Mutating a nanobody against a Leucobacter YCII-related protein

The nanobody covered a helical surface on a YCII-related domain-containing protein from an unclassified Leucobacter, where acidic glutamates lay beside hydrophobic side chains. All structures and binding outcomes described here were computed, and none was measured in a laboratory.

Target sequence: MRYLLLWHTDENELRERSPEWHEEIAAFLTRFEDELASTSELEWTEVLAPEAQAVMVGPGPVARDRDPAIEGKPLGRVWAVRAETRDRVVELASELAGELDAWIEVRAALPGSQRP

Starting nanobody: QVQLVESGGGVVQTGDSLMLSCTVSGHISNINRVGWFRQTPRKQREFVAAIFWKVDFAIYGNSVKGRFTVSRDNAKNMVYLRMNSLKPEDTAVYFCAVRLKGRGFGDDEDDYAYWGQGTQVTVSS

Backbone model:
């Protein structure tokens, strides 16, 4: 089973965290990703650009900036993982949630409409 | 500094149940999880189970999965290990321990920073 682990970030809150916190989190995330890669559970991961660089493109005549008051917290990081059970993916999300002090959204990845 | 005090150990018969308690005090704001380990003479401590301090999820060692349950009461800063269907092989000194945030990934003995003094569990046949 393939899942996405999604961390929607409050960029103001993150900016207010200490430099020590940022260093500790970076080290933790490196270990987390390395461990998952060593067990073939990590498919890919991305760190997304700041929300200020996002563009909303819709059916309207003009593209616009993303507004968190309308759209909610921006997606900041994604981990695509392979896990044999739902308990395993919740365990992985719990590791992230406990260290980040944040909610982690877990979404099963369905077979793509464009895949054979 | 975190202080841990175990209680509830004792002598029981094969097939019995027993519940251990761990009282957690001190600087609890940076706790990632509370774990239970056990040790027999001449062996390294074996991971038994853990529960995240702020996440509602528990992790179990293979030898106890399905028989043991870990739970917590955040209002009392307590963690419990309920041990069902006890076997002579479960005889050990049981320790509760705290893993702090930022200590890594996994449940090796070295990942845990603060330890209780241990409580003896003896399962007779």
């Amino acid at each position: 089973m393939r899942y996405l682990l999604l961390w929607h970030t409050d960029e103001n809150e993150l900016r207010e965290r200490s430099p020590e916190w940022h260093e500790e989190i970076a080290a933790f995330l490196t270990r987390f990703e390395d461990e998952l890669a060593s067990t073939s559970e990590l498919e890919w991961t991305e760190v997304l650009a700041p929300e200020a660089q996002a563009v909303m493109v819709g059916p309207g005549p003009v593209a616009r900036d993303r507004d968190p008051a309308i759209e909610g917290k921006p997606l900041g990081r994604v981990w695509a993982v392979r896990a044999e059970t739902r308990d395993r993916v919740v365990e992985l999300a719990s590791e992230l949630a406990g260290e980040l002090d944040a909610w982690i959204e877990v979404r099963a990845a369905l077979p793509g409409s464009q895949r054979p | 500094q975190v202080q841990l005090v175990e209680s509830g150990g004792g002598v029981v018969q094969t097939g019995d149940s027993l519940m251990l308690s761990c009282t957690v005090s001190g600087h609890i704001s940076n706790i990632n999880r509370v774990g239970w380990f056990r040790q027999t003479p001449r062996k390294q401590r074996e991971f038994v189970a853990a529960i995240f301090w702020k996440v509602d999820f528990a992790i179990y060692g293979n030898s106890v999965k399905g028989r043991f349950t870990v739970s917590r009461d955040n209002a009392k800063n307590m963690v419990y290990l309920r041990m069902n269907s006890l076997k002579p092989e479960d005889t050990a000194v049981y320790f509760c321990a705290v893993r702090l945030k930022g200590r890594g990934f996994g449940d090796d003995e070295d990942d845990y920073a603060y330890w209780g003094q241990g409580t003896q569990v003896t399962v007779s046949s």

Numbering runs sequentially along each chain, without an antibody scheme. At the start, binder R33 (CDR1) and R99 (CDR3) formed salt bridges with target E95. CDR2 lay along the same helix, while binder F105 in CDR3 reached across to a second one. This nanobody was the first working design, and each candidate was made from, and compared with, the working design of the moment.

1. R33L replaced the CDR1 arginine paired with target E95, and F52L replaced a CDR2 ring resting on target S94 and E95. The candidate was far inferior by the score and had no reliable pose. Losing the charge, the ring or both may have left E95 without suitable partners.

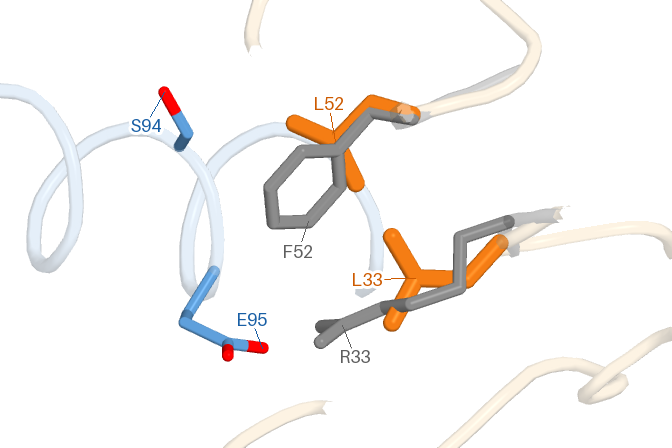
R33L and F52L laid onto the earlier pose near target S94 and E95, with old side chains gray, new ones orange and target residues blue. Dashes in these pictures mark polar contacts in a single prediction; the description keeps to bonds found in a majority of the models.

2. F57H changed a CDR2 ring lying against target V90, E91 and S94, while K101T shortened a CDR3 lysine touching target E99. The modelled interaction became much weaker, with no dependable placement. Histidine is more polar than phenylalanine, and threonine lacks lysine's reach and charge, so either could have been responsible.

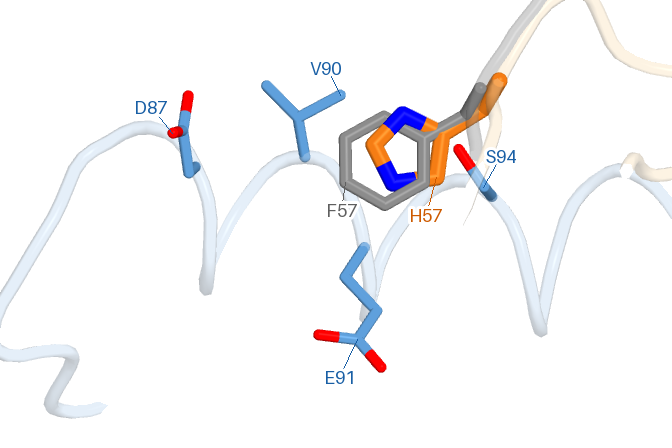
F57H near target D87, V90, E91 and S94.

3. R33K altered the salt bridge to target E95, F57P removed the ring over target V90, E91 and S94, and F105Y added a hydroxyl to the ring contacting target F32, E35, L36 and E95. By the score this combination was greatly inferior, and its position was uncertain. Proline may have distorted CDR2, or the hydroxyl may have fitted poorly, but no mutation could be singled out.

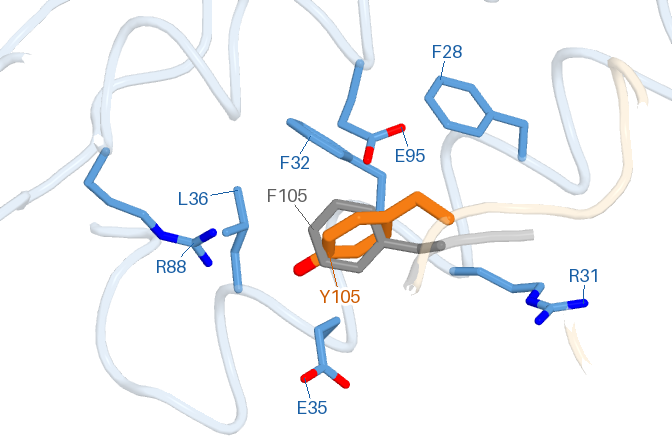
F105Y with target F28, R31, F32, E35, L36 and E95.

4. N32I replaced a CDR1 asparagine hydrogen-bonded to target E99, and F105I replaced the ring among target F32, E35, L36 and E95. The modelled interaction grew stronger, and this candidate became the working design. Binder I32 settled against target G98 and E99. Binder I105 gave up target L36 but reached F28 and made a backbone hydrogen bond to E35. Binder R33 added a salt bridge to target E91, and binder F57 traded target S94 for D87. Together, the two branched side chains may have let the nanobody seat more snugly.

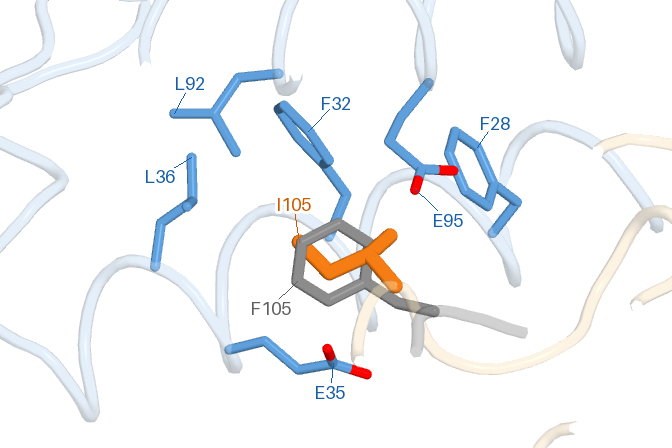
F105I among target F28, F32, E35, L36, L92 and E95.

5. In CDR2, F52H changed the ring now covering target E91, S94 and E95, and V55I enlarged a valine touching target S94. The result was far inferior by the score, and no convincing pose emerged. Position 52 may have needed a large nonpolar ring, although crowding at 55 was also possible.

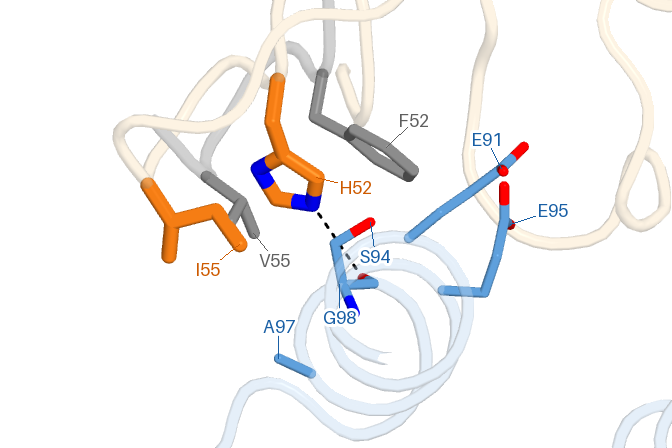
F52H and V55I beside target E91, S94, E95, A97 and G98.

6. I32N restored asparagine where isoleucine had touched target G98 and E99, and K101R replaced the lysine lying against target E99. The modelled interaction weakened. Binder N32 hydrogen-bonded to target E99 again, and binder R101 bonded to that residue's backbone. However, the salt bridge from binder R33 to target E91 disappeared, and binder F57 slipped back from target D87 to S94. This reversal suggested that I32 had supported the earlier reseating, though K101R could have contributed to the decline.

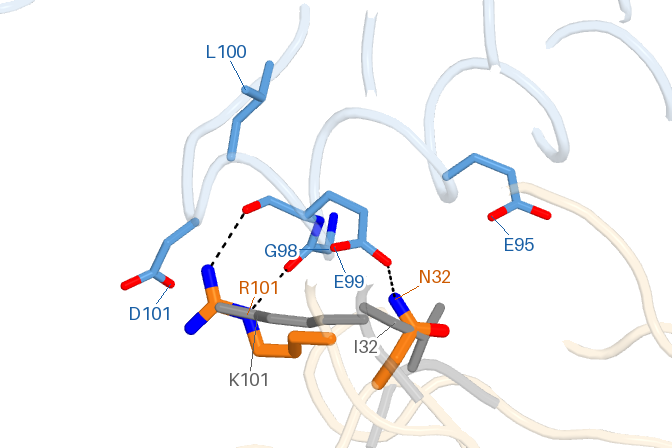
I32N and K101R near target E95, G98, E99 and D101.

7. F52G removed the side chain over target E91, S94 and E95, and I105R put a charge where isoleucine had met target F28, F32, E35 and E95. A much weaker modelled interaction followed, without a trustworthy pose. Glycine probably left a gap, and arginine may have been poorly suited to the target's two phenylalanines.

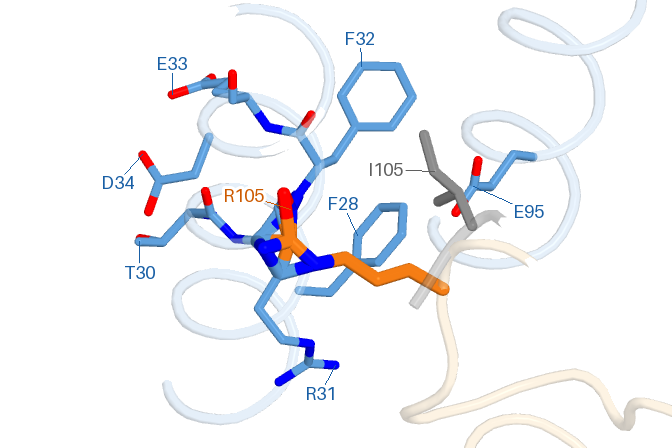
I105R near target F28, R31, F32 and E95.

8. V55N changed the valine against target S94, and G102F added a ring to a CDR3 glycine whose backbone hydrogen-bonded to target R31 and E99. This candidate was superior by the score and took over as the working design. Binder N55 formed a hydrogen bond with target S94. Binder F102 kept both backbone bonds and extended onto target E24 and I25. The gain plausibly came from the polar pairing, the added buried surface or both.

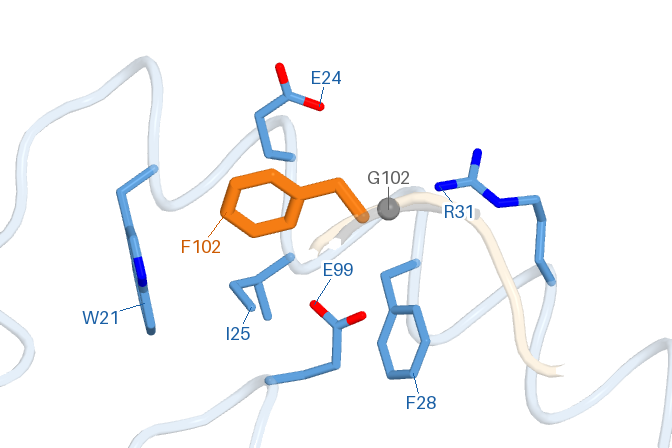
G102F beside target W21, E24, I25, F28, R31 and E99.

9. I59R replaced a CDR2 isoleucine against target E91, I105L moved the branch of the side chain meeting target F28, F32, E35 and E95, and G106Q enlarged a CDR3 glycine that grazed target E35. The modelled interaction weakened sharply. Binder R59 only brushed target E91, binder L105 retained just E35, and binder Q106 found no lasting partner. Binder F102 gained contacts with target F28, R31 and F32, while binder K101 lost target E99 and a salt bridge it had acquired with D101. CDR3 appeared to have shifted, perhaps because leucine fitted differently from isoleucine.

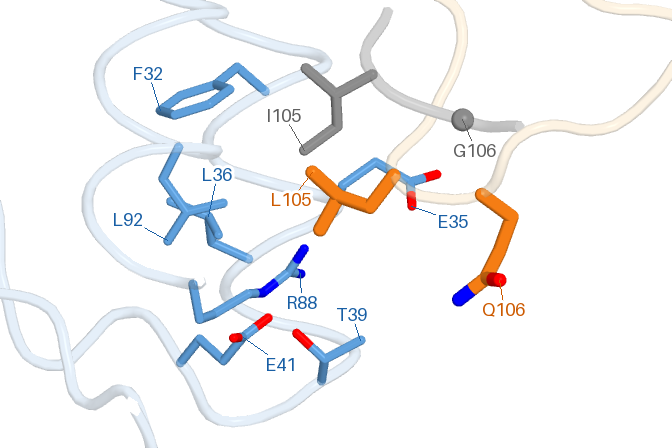
I105L and G106Q near target F32, E35, L36, R88 and L92.

10. F57L replaced the ring spanning target D87, V90 and E91, and I59S replaced the isoleucine against target E91. The score placed this candidate as inferior. Binder L57 no longer reached target D87, although binder S59 hydrogen-bonded to E91. Binder R33 also lost its salt bridge to target E95, and binder I105 its backbone bond to E35. One new hydrogen bond apparently could not make up for smaller side chains and these distant losses.

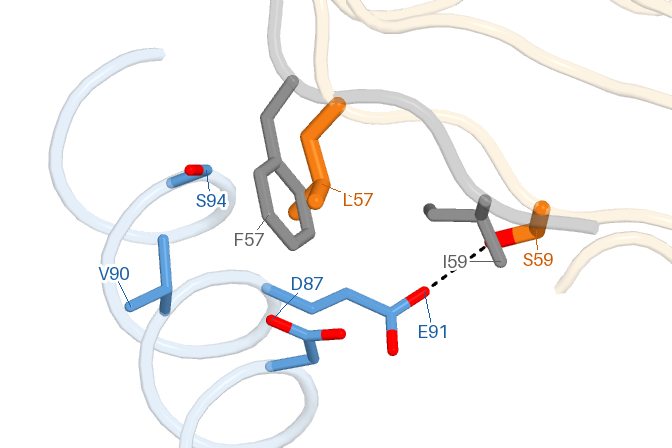
F57L and I59S with target D87, V90, E91 and S94.

11. F57L again removed the ring over target D87, V90 and E91, this time with I59T, at the contact with target E91, and D107S, which removed a CDR3 negative charge close to that glutamate. The modelled interaction came out weaker. Binder L57 again missed target D87, binder T59 still touched E91, and binder S107 made no steady contact. Binder D111 now approached target E35, so one like-charge pairing replaced another. Both F57L candidates had declined, hinting that the ring's reach mattered, though position 59 had changed in both too.

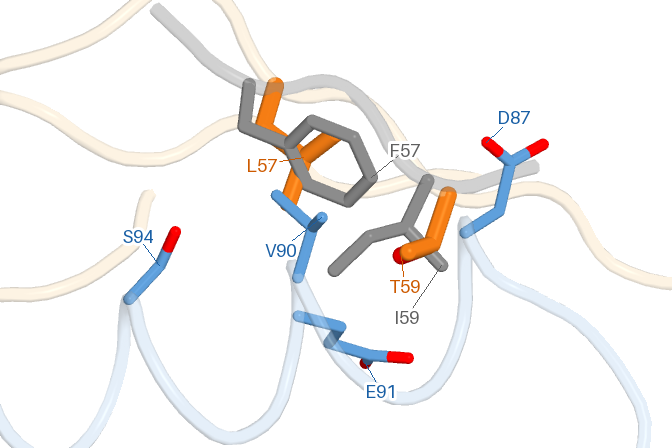
F57L and I59T against target D87, V90, E91 and S94.

12. N55Q lengthened the side chain hydrogen-bonded to target S94, and I105S shrank the one against target F28, F32, E35 and E95. The candidate proved far inferior by the score and could not be placed reliably. Serine probably left the target's aromatic patch uncovered, and glutamine may have overreached S94.

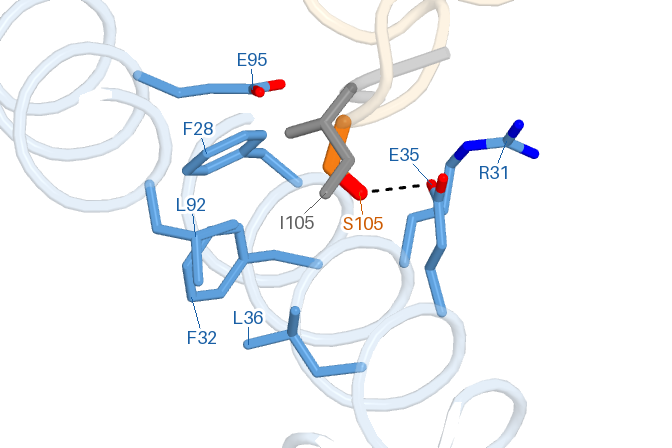
I105S among target F28, R31, F32, E35, L36 and E95.

13. In CDR3, R99H replaced an arginine paired with target E95, and L100E replaced a leucine that lightly touched target E99. The modelled interaction was much weaker and the pose unresolved. Histidine is short and mostly neutral, and glutamate is negative, so both changes probably reduced attraction to this acidic helix.

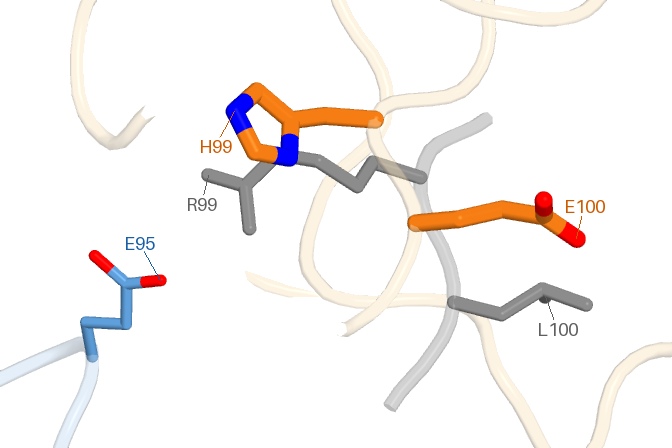
R99H and L100E with target E95.

14. F102M replaced the ring on target E24 and I25, at the position whose backbone bonded to target R31 and E99, while I105P replaced the isoleucine against target F28, F32, E35 and E95. This pair was greatly inferior by the score, with no credible binding position. Proline may have bent CDR3 out of shape, and flexible methionine may have been a poor substitute for a flat ring.

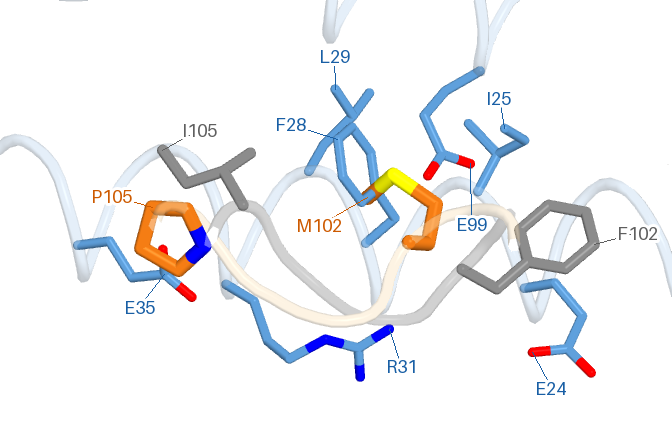
F102M and I105P laid onto the earlier pose near target E24, I25, F28, R31, E35 and E99.

15. R33K changed the arginine bridging target E91 and E95, F52L removed the ring over target E91, S94 and E95, and R103Y replaced a CDR3 arginine that skimmed target R31 and E99. The modelled interaction weakened greatly, leaving the pose in doubt. Every candidate lacking binder F52 had fared this way, which pointed to that ring, although it was never mutated alone.

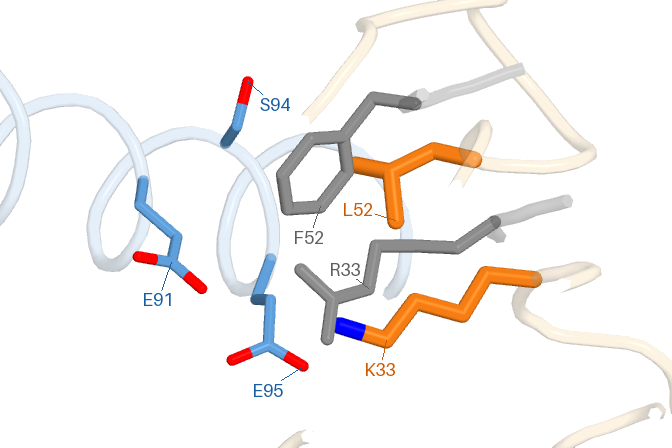
R33K and F52L near target E91, S94 and E95.

16. R33K again changed the arginine bridging target E91 and E95. With it came K54F, replacing a CDR2 lysine paired with target D101, and G106R, replacing the glycine that grazed target E35. Superior by the score, this candidate became the working design. Binder K33 kept only the bridge to target E95, binder F54 lay against S94 and G98, and binder R106 both rested on E35 and formed a salt bridge with it. The new contacts apparently outweighed the losses, which included the backbone bond from binder I105 to target E35. Lysine was thus tolerated at 33, suggesting that its earlier failures owed much to the accompanying mutations.

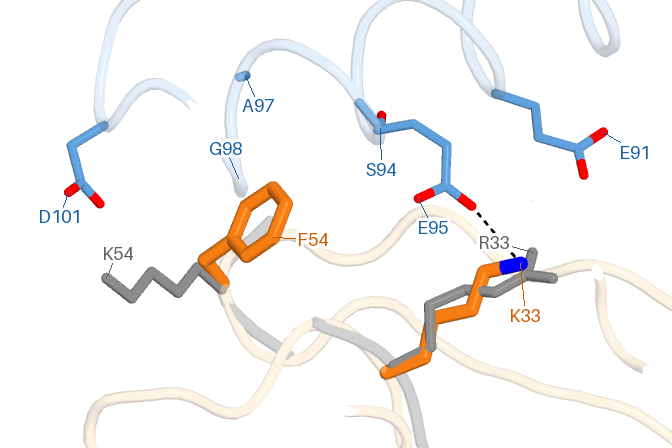
R33K and K54F beside target E91, S94, E95, A97, G98 and D101.

The best design overall was candidate 16, carrying N32I, R33K, K54F, V55N, G102F, F105I and G106R. It was far superior to the start by the score, and its interface was predicted with confidence.

Final nanobody: QVQLVESGGGVVQTGDSLMLSCTVSGHISNIIKVGWFRQTPRKQREFVAAIFWFNDFAIYGNSVKGRFTVSRDNAKNMVYLRMNSLKPEDTAVYFCAVRLKFRGIRDDEDDYAYWGQGTQVTVSS

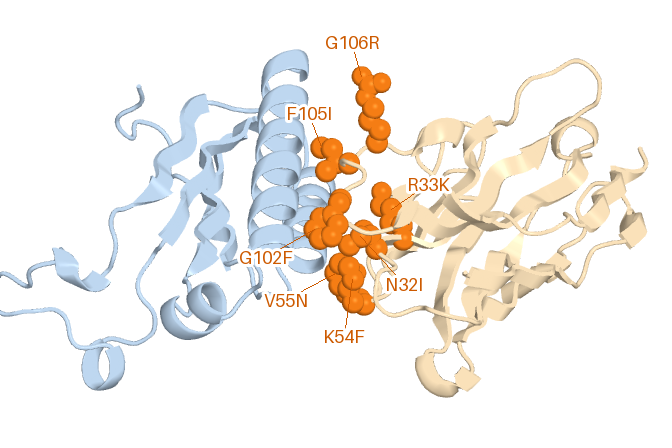
The whole final complex, with the target pale blue, the binder pale orange and side chains that differ from the start as orange spheres.

Because mutations always came in groups, the preferences at single positions remained inferences. The predictions favored positive side chains facing the target's acids: binder K33 and R99 at target E95, binder K101 at target E99 and D101, and binder R106 at target E35. Along the helix bearing E95, they favored phenylalanines at binder positions 52, 54 and 57, isoleucines at 32 and 59, and a short polar asparagine at 55 for target S94. In CDR3, they favored a ring at 102 for target E24 and I25, with its backbone bonds intact, and isoleucine at 105 against target F28 and F32.

The predictions disfavored candidates that gave up the rings at 52 or 57, removed the positive charge at 33, 99 or 101, or put proline at a contact position. Position 105 appeared especially selective: candidates with polar or charged residues there, or even leucine, all had much weaker modelled interactions.